Side-chain swaps in a nanobody against a DUF86 domain-containing protein

A tyrosine is the lone aromatic residue in the site considered here, a mostly helical surface of a DUF86 domain-containing protein where charged side chains surround nonpolar ones. Every structure and binding effect described was computed, and however reasonable they appear, none was measured.

Target sequence: MIYKKNQIALEDILKFCSKIEIYLKDMSKVDFENNEMVVDAVLRNLELIGEASKRLSNEFINKYLNIPWKKIIGLRNIVIHEYSDVDLDIIWDIVTKNIPETKENIQEIYHEIRNEKK

Starting nanobody: QVQLQESGGGLVQPGGSLRLSCAASGSITDDNPVGWYRQAPGKQREPVAISLTEDYLLYAEPVKGRFTISRDNAQNKVYLQMNSLKPEDTAVYYCWLIDWRRDSGSWGQGTQVTVSS

Computed backbone of the complex, before any changes:
């Protein structure tokens, strides 16, 4: 069913956002920039968020137009470029500002969908 | 809460090998990133290796080519094969597991690795 496919994609987005936040817990910007392994883990999850967002149906996206879906889907493009081309200042802003906001918005939608099924 | 218990540490000469094991009290799946951190005396705990999924493995630069992380989800175990050990690898090694549904990571109690002649 198309709405079950959307629900799975939303859960995946929540999963990847949570992993990013856990990887960065108690980490300063300088710590992040100097830890190539953590940078790679974060970039991988940003790519996965973008990929999961592409699995959302157009019907679903049109229902929730207050969410910046093009920006979220575009996260994949940030990571597709070689890591040497990635601006870590931009990544840090995304993961400390946009990812928590995205997680909160997706959590609200996810809970709404689950409550409607009950 | 998943509980983690490390084993396999000990004293080894430079150039030697050790294999660390971590037993988890609950199920480990590809939804659970697992890894190894270490803490040397007077230093902060640092990441050593992380298995994001069974097939996506990351290593800290000082251990690349010498250490290999692996997991056995069926037996709820995580491993760290450590080869070509150096005195700089001396530390307490901690197993680590992410439970994304609880927004948390779990730590083991640690196992001491000492590399000395």
């Amino acid at each position: 069913m198309i709405y079950k496919k959307n629900q799975i994609a939303l859960e995946d987005i929540l999963k990847f956002c949570s992993k990013i936040e856990i990887y960065l817990k108690d980490m300063s910007k300088v710590d992040f920039e100097n830890n190539e392994m953590v940078v790679d883990a974060v970039l991988r999850n940003l790519e996965l968020i973008g990929e999961a967002s592409k699995r959302l149906s157009n019907e679903f996206i049109n229902k929730y137009l207050n969410i910046p879906w093009k920006k979220i889907i575009g996260l994949r493009n940030i990571v597709i470029h070689e890591y040497s081309d990635v601006d870590l200042d931009i990544i840090w802003d995304i993961v400390t500002k946009n990812i928590p906001e995205t997680k909160e918005n997706i959590q609200e939608i996810y809970h709404e969908i689950r409550n409607e099924k009950k | 809460q998943v509980q983690l218990q490390e084993s396999g540490g000990g004293l080894v000469q430079p150039g030697g090998s050790l294999r660390l094991s971590c037993a988890a009290s609950g199920s480990i799946t590809d939804d659970n990133p697992v890894g190894w951190y270490r803490q040397a005396p007077g230093k902060q705990r640092e990441p050593v290796a992380i298995s994001l999924t069974e097939d996506y493995l990351l290593y800290a630069e000082p251990v690349k080519g010498r250490f290999t992380i692996s997991r056995d989800n069926a037996q709820n175990k995580v491993y760290l094969q450590m080869n070509s050990l150096k005195p700089e690898d001396t530390a307490v090694y901690y197993c680590w597991l992410i439970d994304w549904r609880r927004d948390s990571g779990s730590w083991g109690q640690g196992t001491q690795v000492t590399v000395s002649s």

Residues are numbered sequentially along each chain, without an antibody numbering scheme. All swaps were in the nanobody. Each candidate was made from the best design so far, called the reference, and compared with it.

1. D31W+R101N+D103T came out far behind the starting design in the prediction. In the reference, D31 in CDR1 formed a salt bridge with target K15, while R101 and D103 in CDR3 paired with target E11 and K103. All the replacements were neutral and could not preserve those pairs. The candidate had no reliable modelled pose, and no single swap could be blamed.

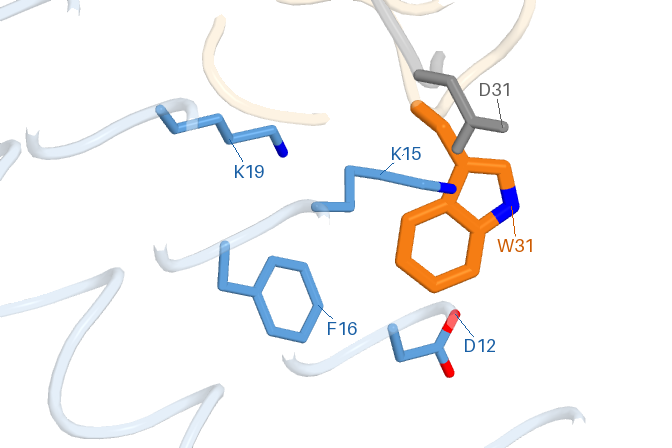
D31W near target K15 and K19, with the old side chain in gray, the new one in orange and target residues in blue. In every panel, a dashed line is a polar contact in that particular model; the discussion ignores those that don't recur across predictions.

2. With D103S alone, the prediction put the candidate far behind. The aspartate had hydrogen-bonded to target S18 and paired with target K103, despite lying near the like charge of target E21. Serine only grazed S18, I22 and K103 on the target. Nearby, the nanobody's W100 gained contact with target K19 but lost its backbone hydrogen bond to target S18. In this background, the acid apparently helped anchor CDR3.

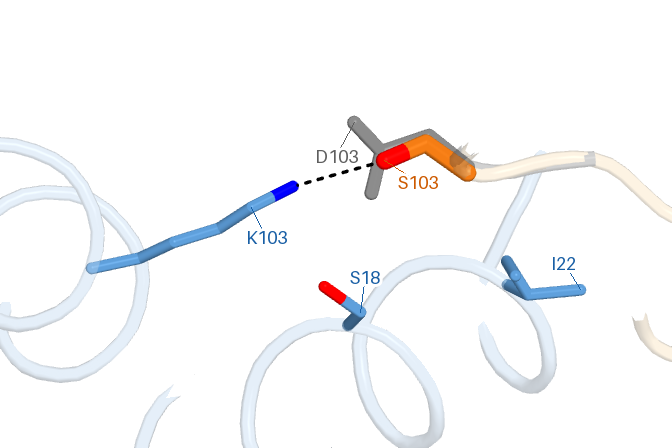
D103S beside target S18, I22 and K103.

3. D103G also came out behind in the prediction. Glycine merely brushed target I22, offering neither the salt bridge nor the hydrogen bond, and the nanobody's W100 changed contacts as it had with serine. The contacts did not explain why glycine cost less than serine.

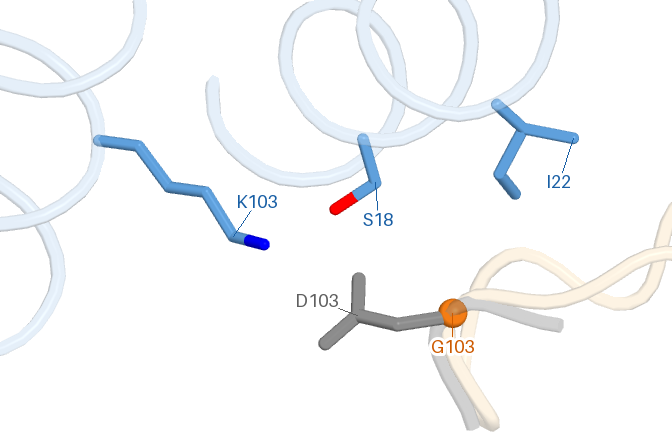
D103G with target S18, I22 and K103.

4. For L52I+R102A+D103E, the predicted result was behind the reference. In CDR2, isoleucine retained leucine's packing on target A41 and R44 but lost target Y23. Position 102 made no lasting contact in either form. Glutamate kept the salt bridge to target K103, yet both hydrogen bonds to target S18 disappeared. Keeping the charge was therefore not enough in this combination, although the swaps could not be judged separately.

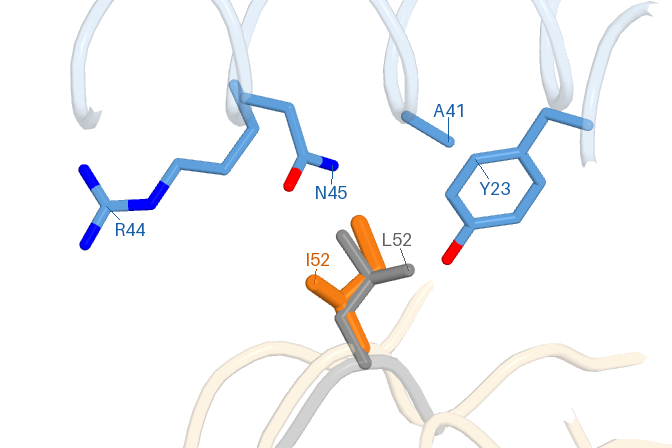
L52I among target Y23, A41 and R44.

5. W100Y left the candidate far behind in the prediction. The CDR3 tryptophan had lain across E11, L14, K15 and S18 of a target helix. Tyrosine packed only on K15, though its backbone still bonded to S18. The nanobody's R101 also lost its salt bridge to target E11, and a new contact between framework P47 and target N35 did not compensate. The broad indole ring probably both covered the helix and steadied the neighbouring arginine.

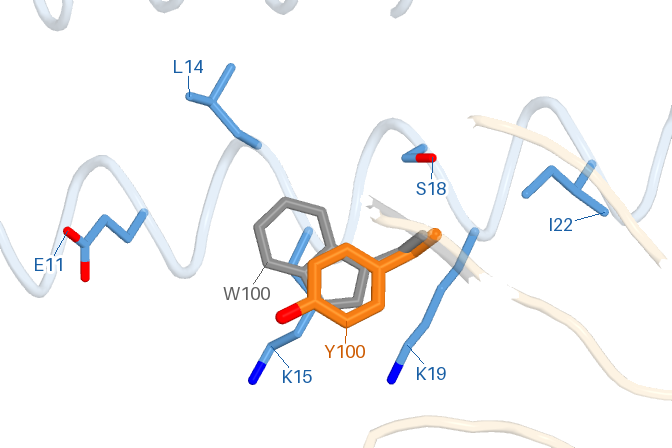
W100Y against target E11, L14, K15 and S18.

6. The combination L52F+Y56F+D103E came out far behind in the prediction, with no dependable pose. In the reference, L52 fitted among target Y23, A41 and R44, and Y56 rested on that same arginine. The swaps added bulk at 52, removed a hydroxyl at 56 and lengthened the acid facing target S18 and K103. Crowding was possible, but the cause remained unresolved.

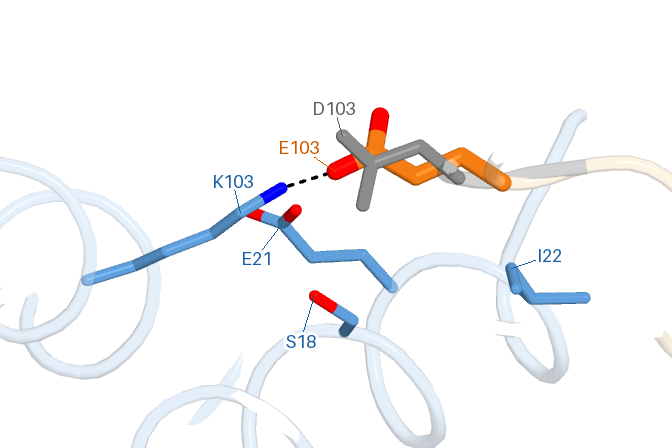
D103E near target S18, E21 and K103.

7. With I98V, the candidate came out ahead in the prediction and became the reference. This CDR3 isoleucine had packed on target I22 and Y23, whereas valine, shorter by one carbon, packed on I22 alone. A smaller nonpolar side chain may have let the loop settle more comfortably, but the contacts did not account for the gain.

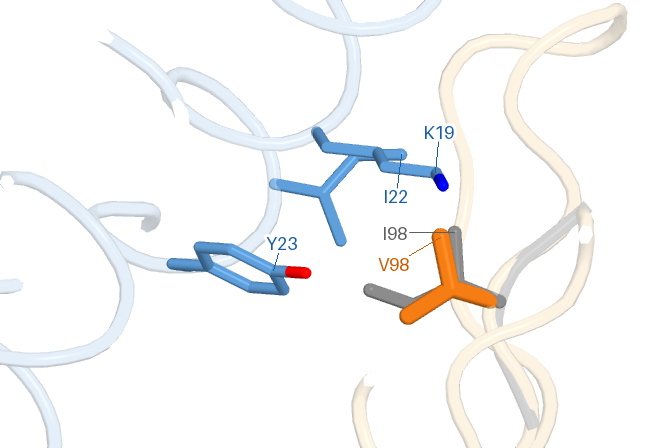
I98V facing target I22 and Y23.

8. D30W+Y59V+W100E fell far behind the new reference in the prediction and yielded no trustworthy pose. D30 in CDR1 and Y59 in CDR2 had only skimmed target K19 and M37, respectively, while W100 had packed extensively on the helix. Replacing that ring with an acid near target E11 was the likeliest cause, though it was not tested alone.

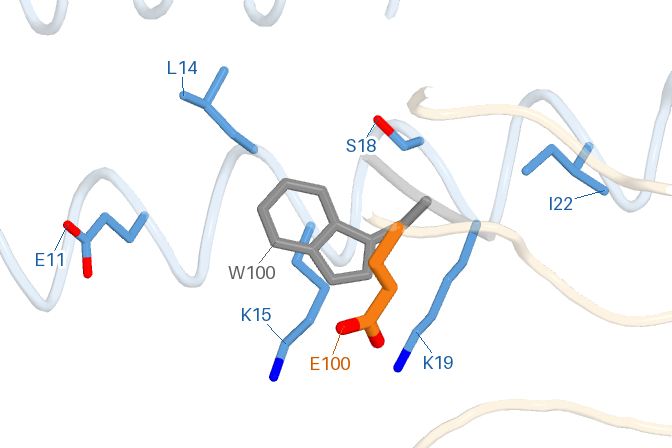
W100E alongside target E11, L14, K15 and S18.

9. The prediction placed D30N+D31L+G105Y far behind, and the complex could not be modelled with confidence. The CDR1 swaps removed negative charge near target K15 and K19, including the acid that had paired with K15. In CDR3, a large ring replaced a glycine lying just within reach of target I22. Either lost attraction or added bulk could have been responsible.

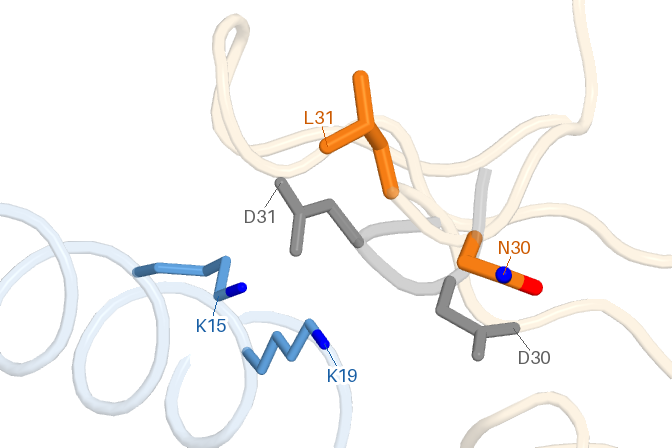
D30N and D31L near target K15 and K19.

10. R101D on its own came out far behind in the prediction. Arginine had formed a salt bridge with target E11, and the candidate no longer adopted a credible pose. Reversing the charge presumably turned attraction into repulsion, suggesting that this end of the site suited a positive partner.

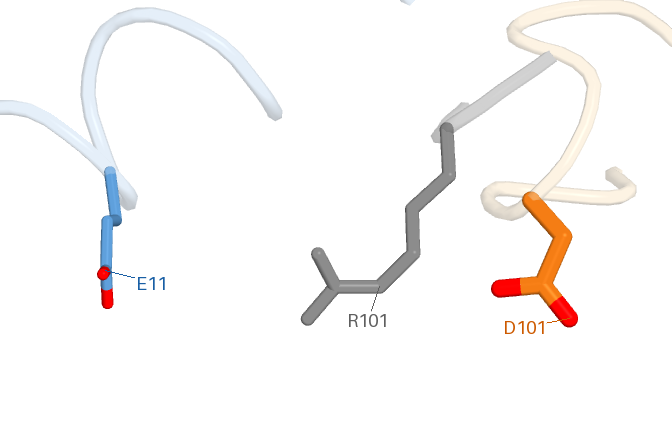
R101D opposite target E11.

11. Y59I+D103S+G105D came out ahead in the prediction, and all three swaps were carried into the reference. Isoleucine, like tyrosine before it, scarcely touched target M37. Serine again gave up the bonds to target S18 and K103, and the W100 backbone bond was lost. However, where glycine had only grazed target I22, D105 packed on it and formed a salt bridge with K25 in a target loop. An unfavourable approach between framework E61 and target E36 also disappeared. The new salt bridge plausibly replaced the anchor at position 103, which would explain why serine was now tolerated, but no candidate isolated it.

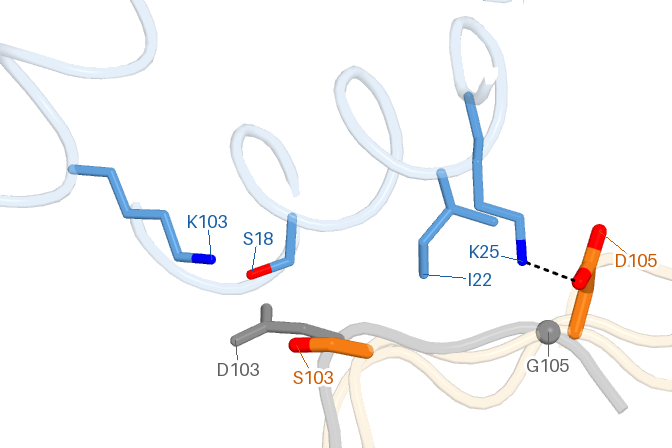
D103S and G105D with target S18, I22, K25 and K103.

12. S103W put the candidate behind in the prediction. Serine had hardly met the target, whereas tryptophan packed on its C17, S18, E21 and K103, and the nanobody's W100 regained its backbone bond to target S18. These extra contacts did not explain the loss. Covering charged groups with a bulky ring may have cost more than the packing returned.

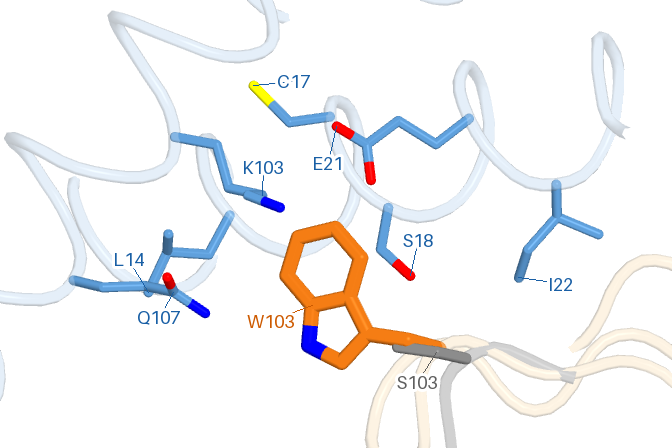
S103W among target C17, S18, E21 and K103.

13. I50A+V98A+S103D was about level with the reference in the prediction and was not retained. Alanine at CDR2 position 50 largely withdrew from target M37, which the nanobody's L58 now packed on, while A98 still reached target I22. Aspartate restored the bonds to target S18 and K103, and the W100 backbone bond returned. So did the like-charge approaches of D103 to target E21 and E61 to target E36. Gains and losses may have cancelled.

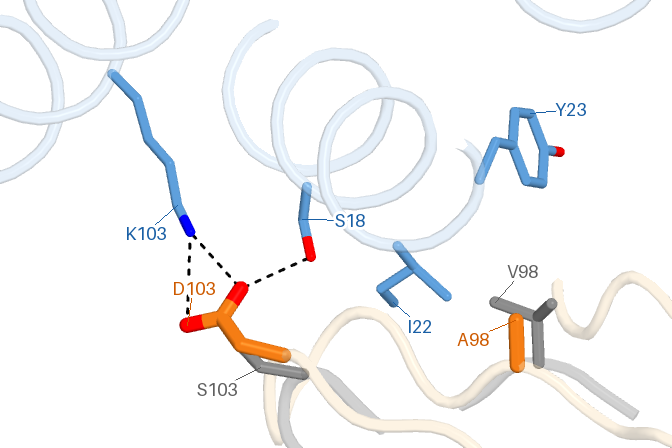
S103D and V98A near target S18, I22, Y23 and K103.

14. P33D came out neither clearly ahead nor behind in the prediction, so the reference stood. The CDR1 proline had packed on target K19 and Y23. Aspartate kept that packing and added a salt bridge to K19 and a hydrogen bond to Y23. Meanwhile, the nanobody's L52 lost target Y23 and its W100 lost target K19, so the new polar bonds were perhaps offset by poorer packing nearby.

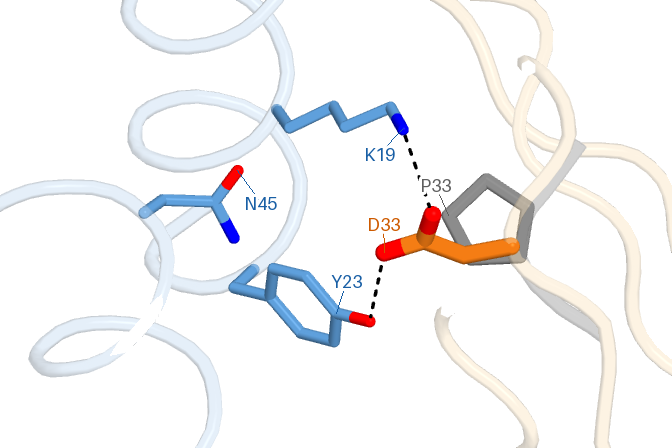
P33D beside target K19 and Y23.

15. In the case of W100L, the prediction had the candidate behind. Tryptophan in this reference covered target E11, K15, S18 and K19, but leucine reached only the lysines. The salt bridges from R101 to target E11 and from D105 to target K25 were both lost. As with tyrosine, a smaller side chain seemed unable to hold CDR3 in place.

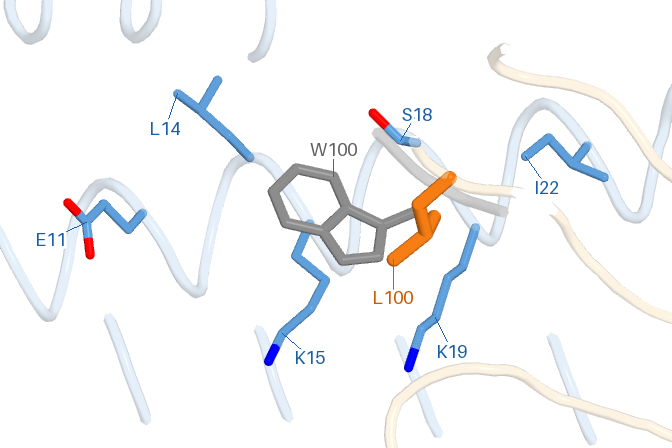
W100L against target E11, K15, S18 and K19.

16. Y56N came out behind in the prediction. The CDR2 tyrosine had packed against target R44, which asparagine barely reached. An aromatic ring offers arginine a flat face for stacking and cation–π attraction, and the short amide probably could not substitute for it.

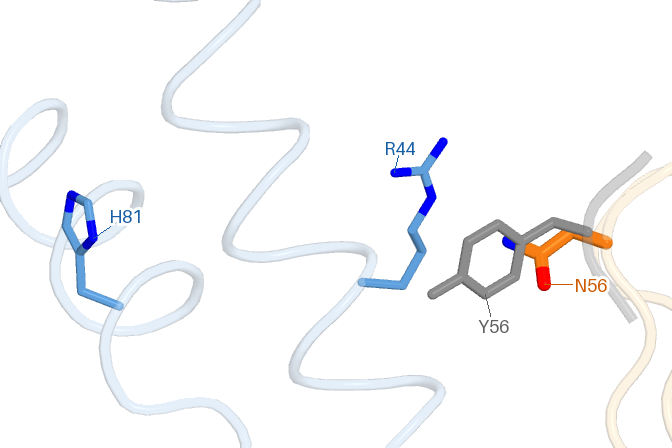
Y56N next to target R44.

The best design overall was candidate 11, carrying Y59I+I98V+D103S+G105D. It came out far ahead of the starting nanobody in the prediction, with a confidently modelled interface.

Final nanobody: QVQLQESGGGLVQPGGSLRLSCAASGSITDDNPVGWYRQAPGKQREPVAISLTEDYLLIAEPVKGRFTISRDNAQNKVYLQMNSLKPEDTAVYYCWLVDWRRSSDSWGQGTQVTVSS

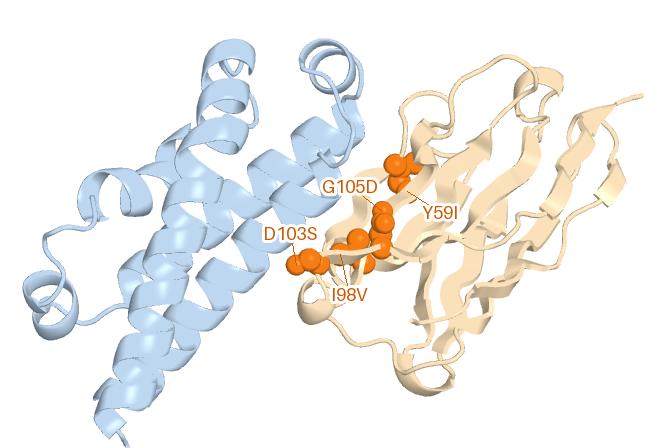
The final complex, with the target in pale blue, the nanobody in pale orange and side chains that differ from the start as orange spheres.

Against this target, the predictions favoured a CDR3 with tryptophan at 100 covering the helix around target K15 and S18, arginine at 101 facing target E11, and a compact valine at 98 on target I22. They also appeared to favour an aspartate anchor, either at 103 facing target K103 or, as in the best design, at 105 facing target K25. In CDR2, tyrosine was preferred to asparagine at 56, against target R44. The modelled interface further rested on the nanobody's D31 pairing with target K15, and on its nonpolar P33, P47, I50, L52, L58 and W96 covering target Y23, M37 and A41, though most of these were not tested singly. The predictions argued against shrinking residue 100, placing an acid at 101, putting a bulky ring at 103, or removing the acid at 103 without another anchor.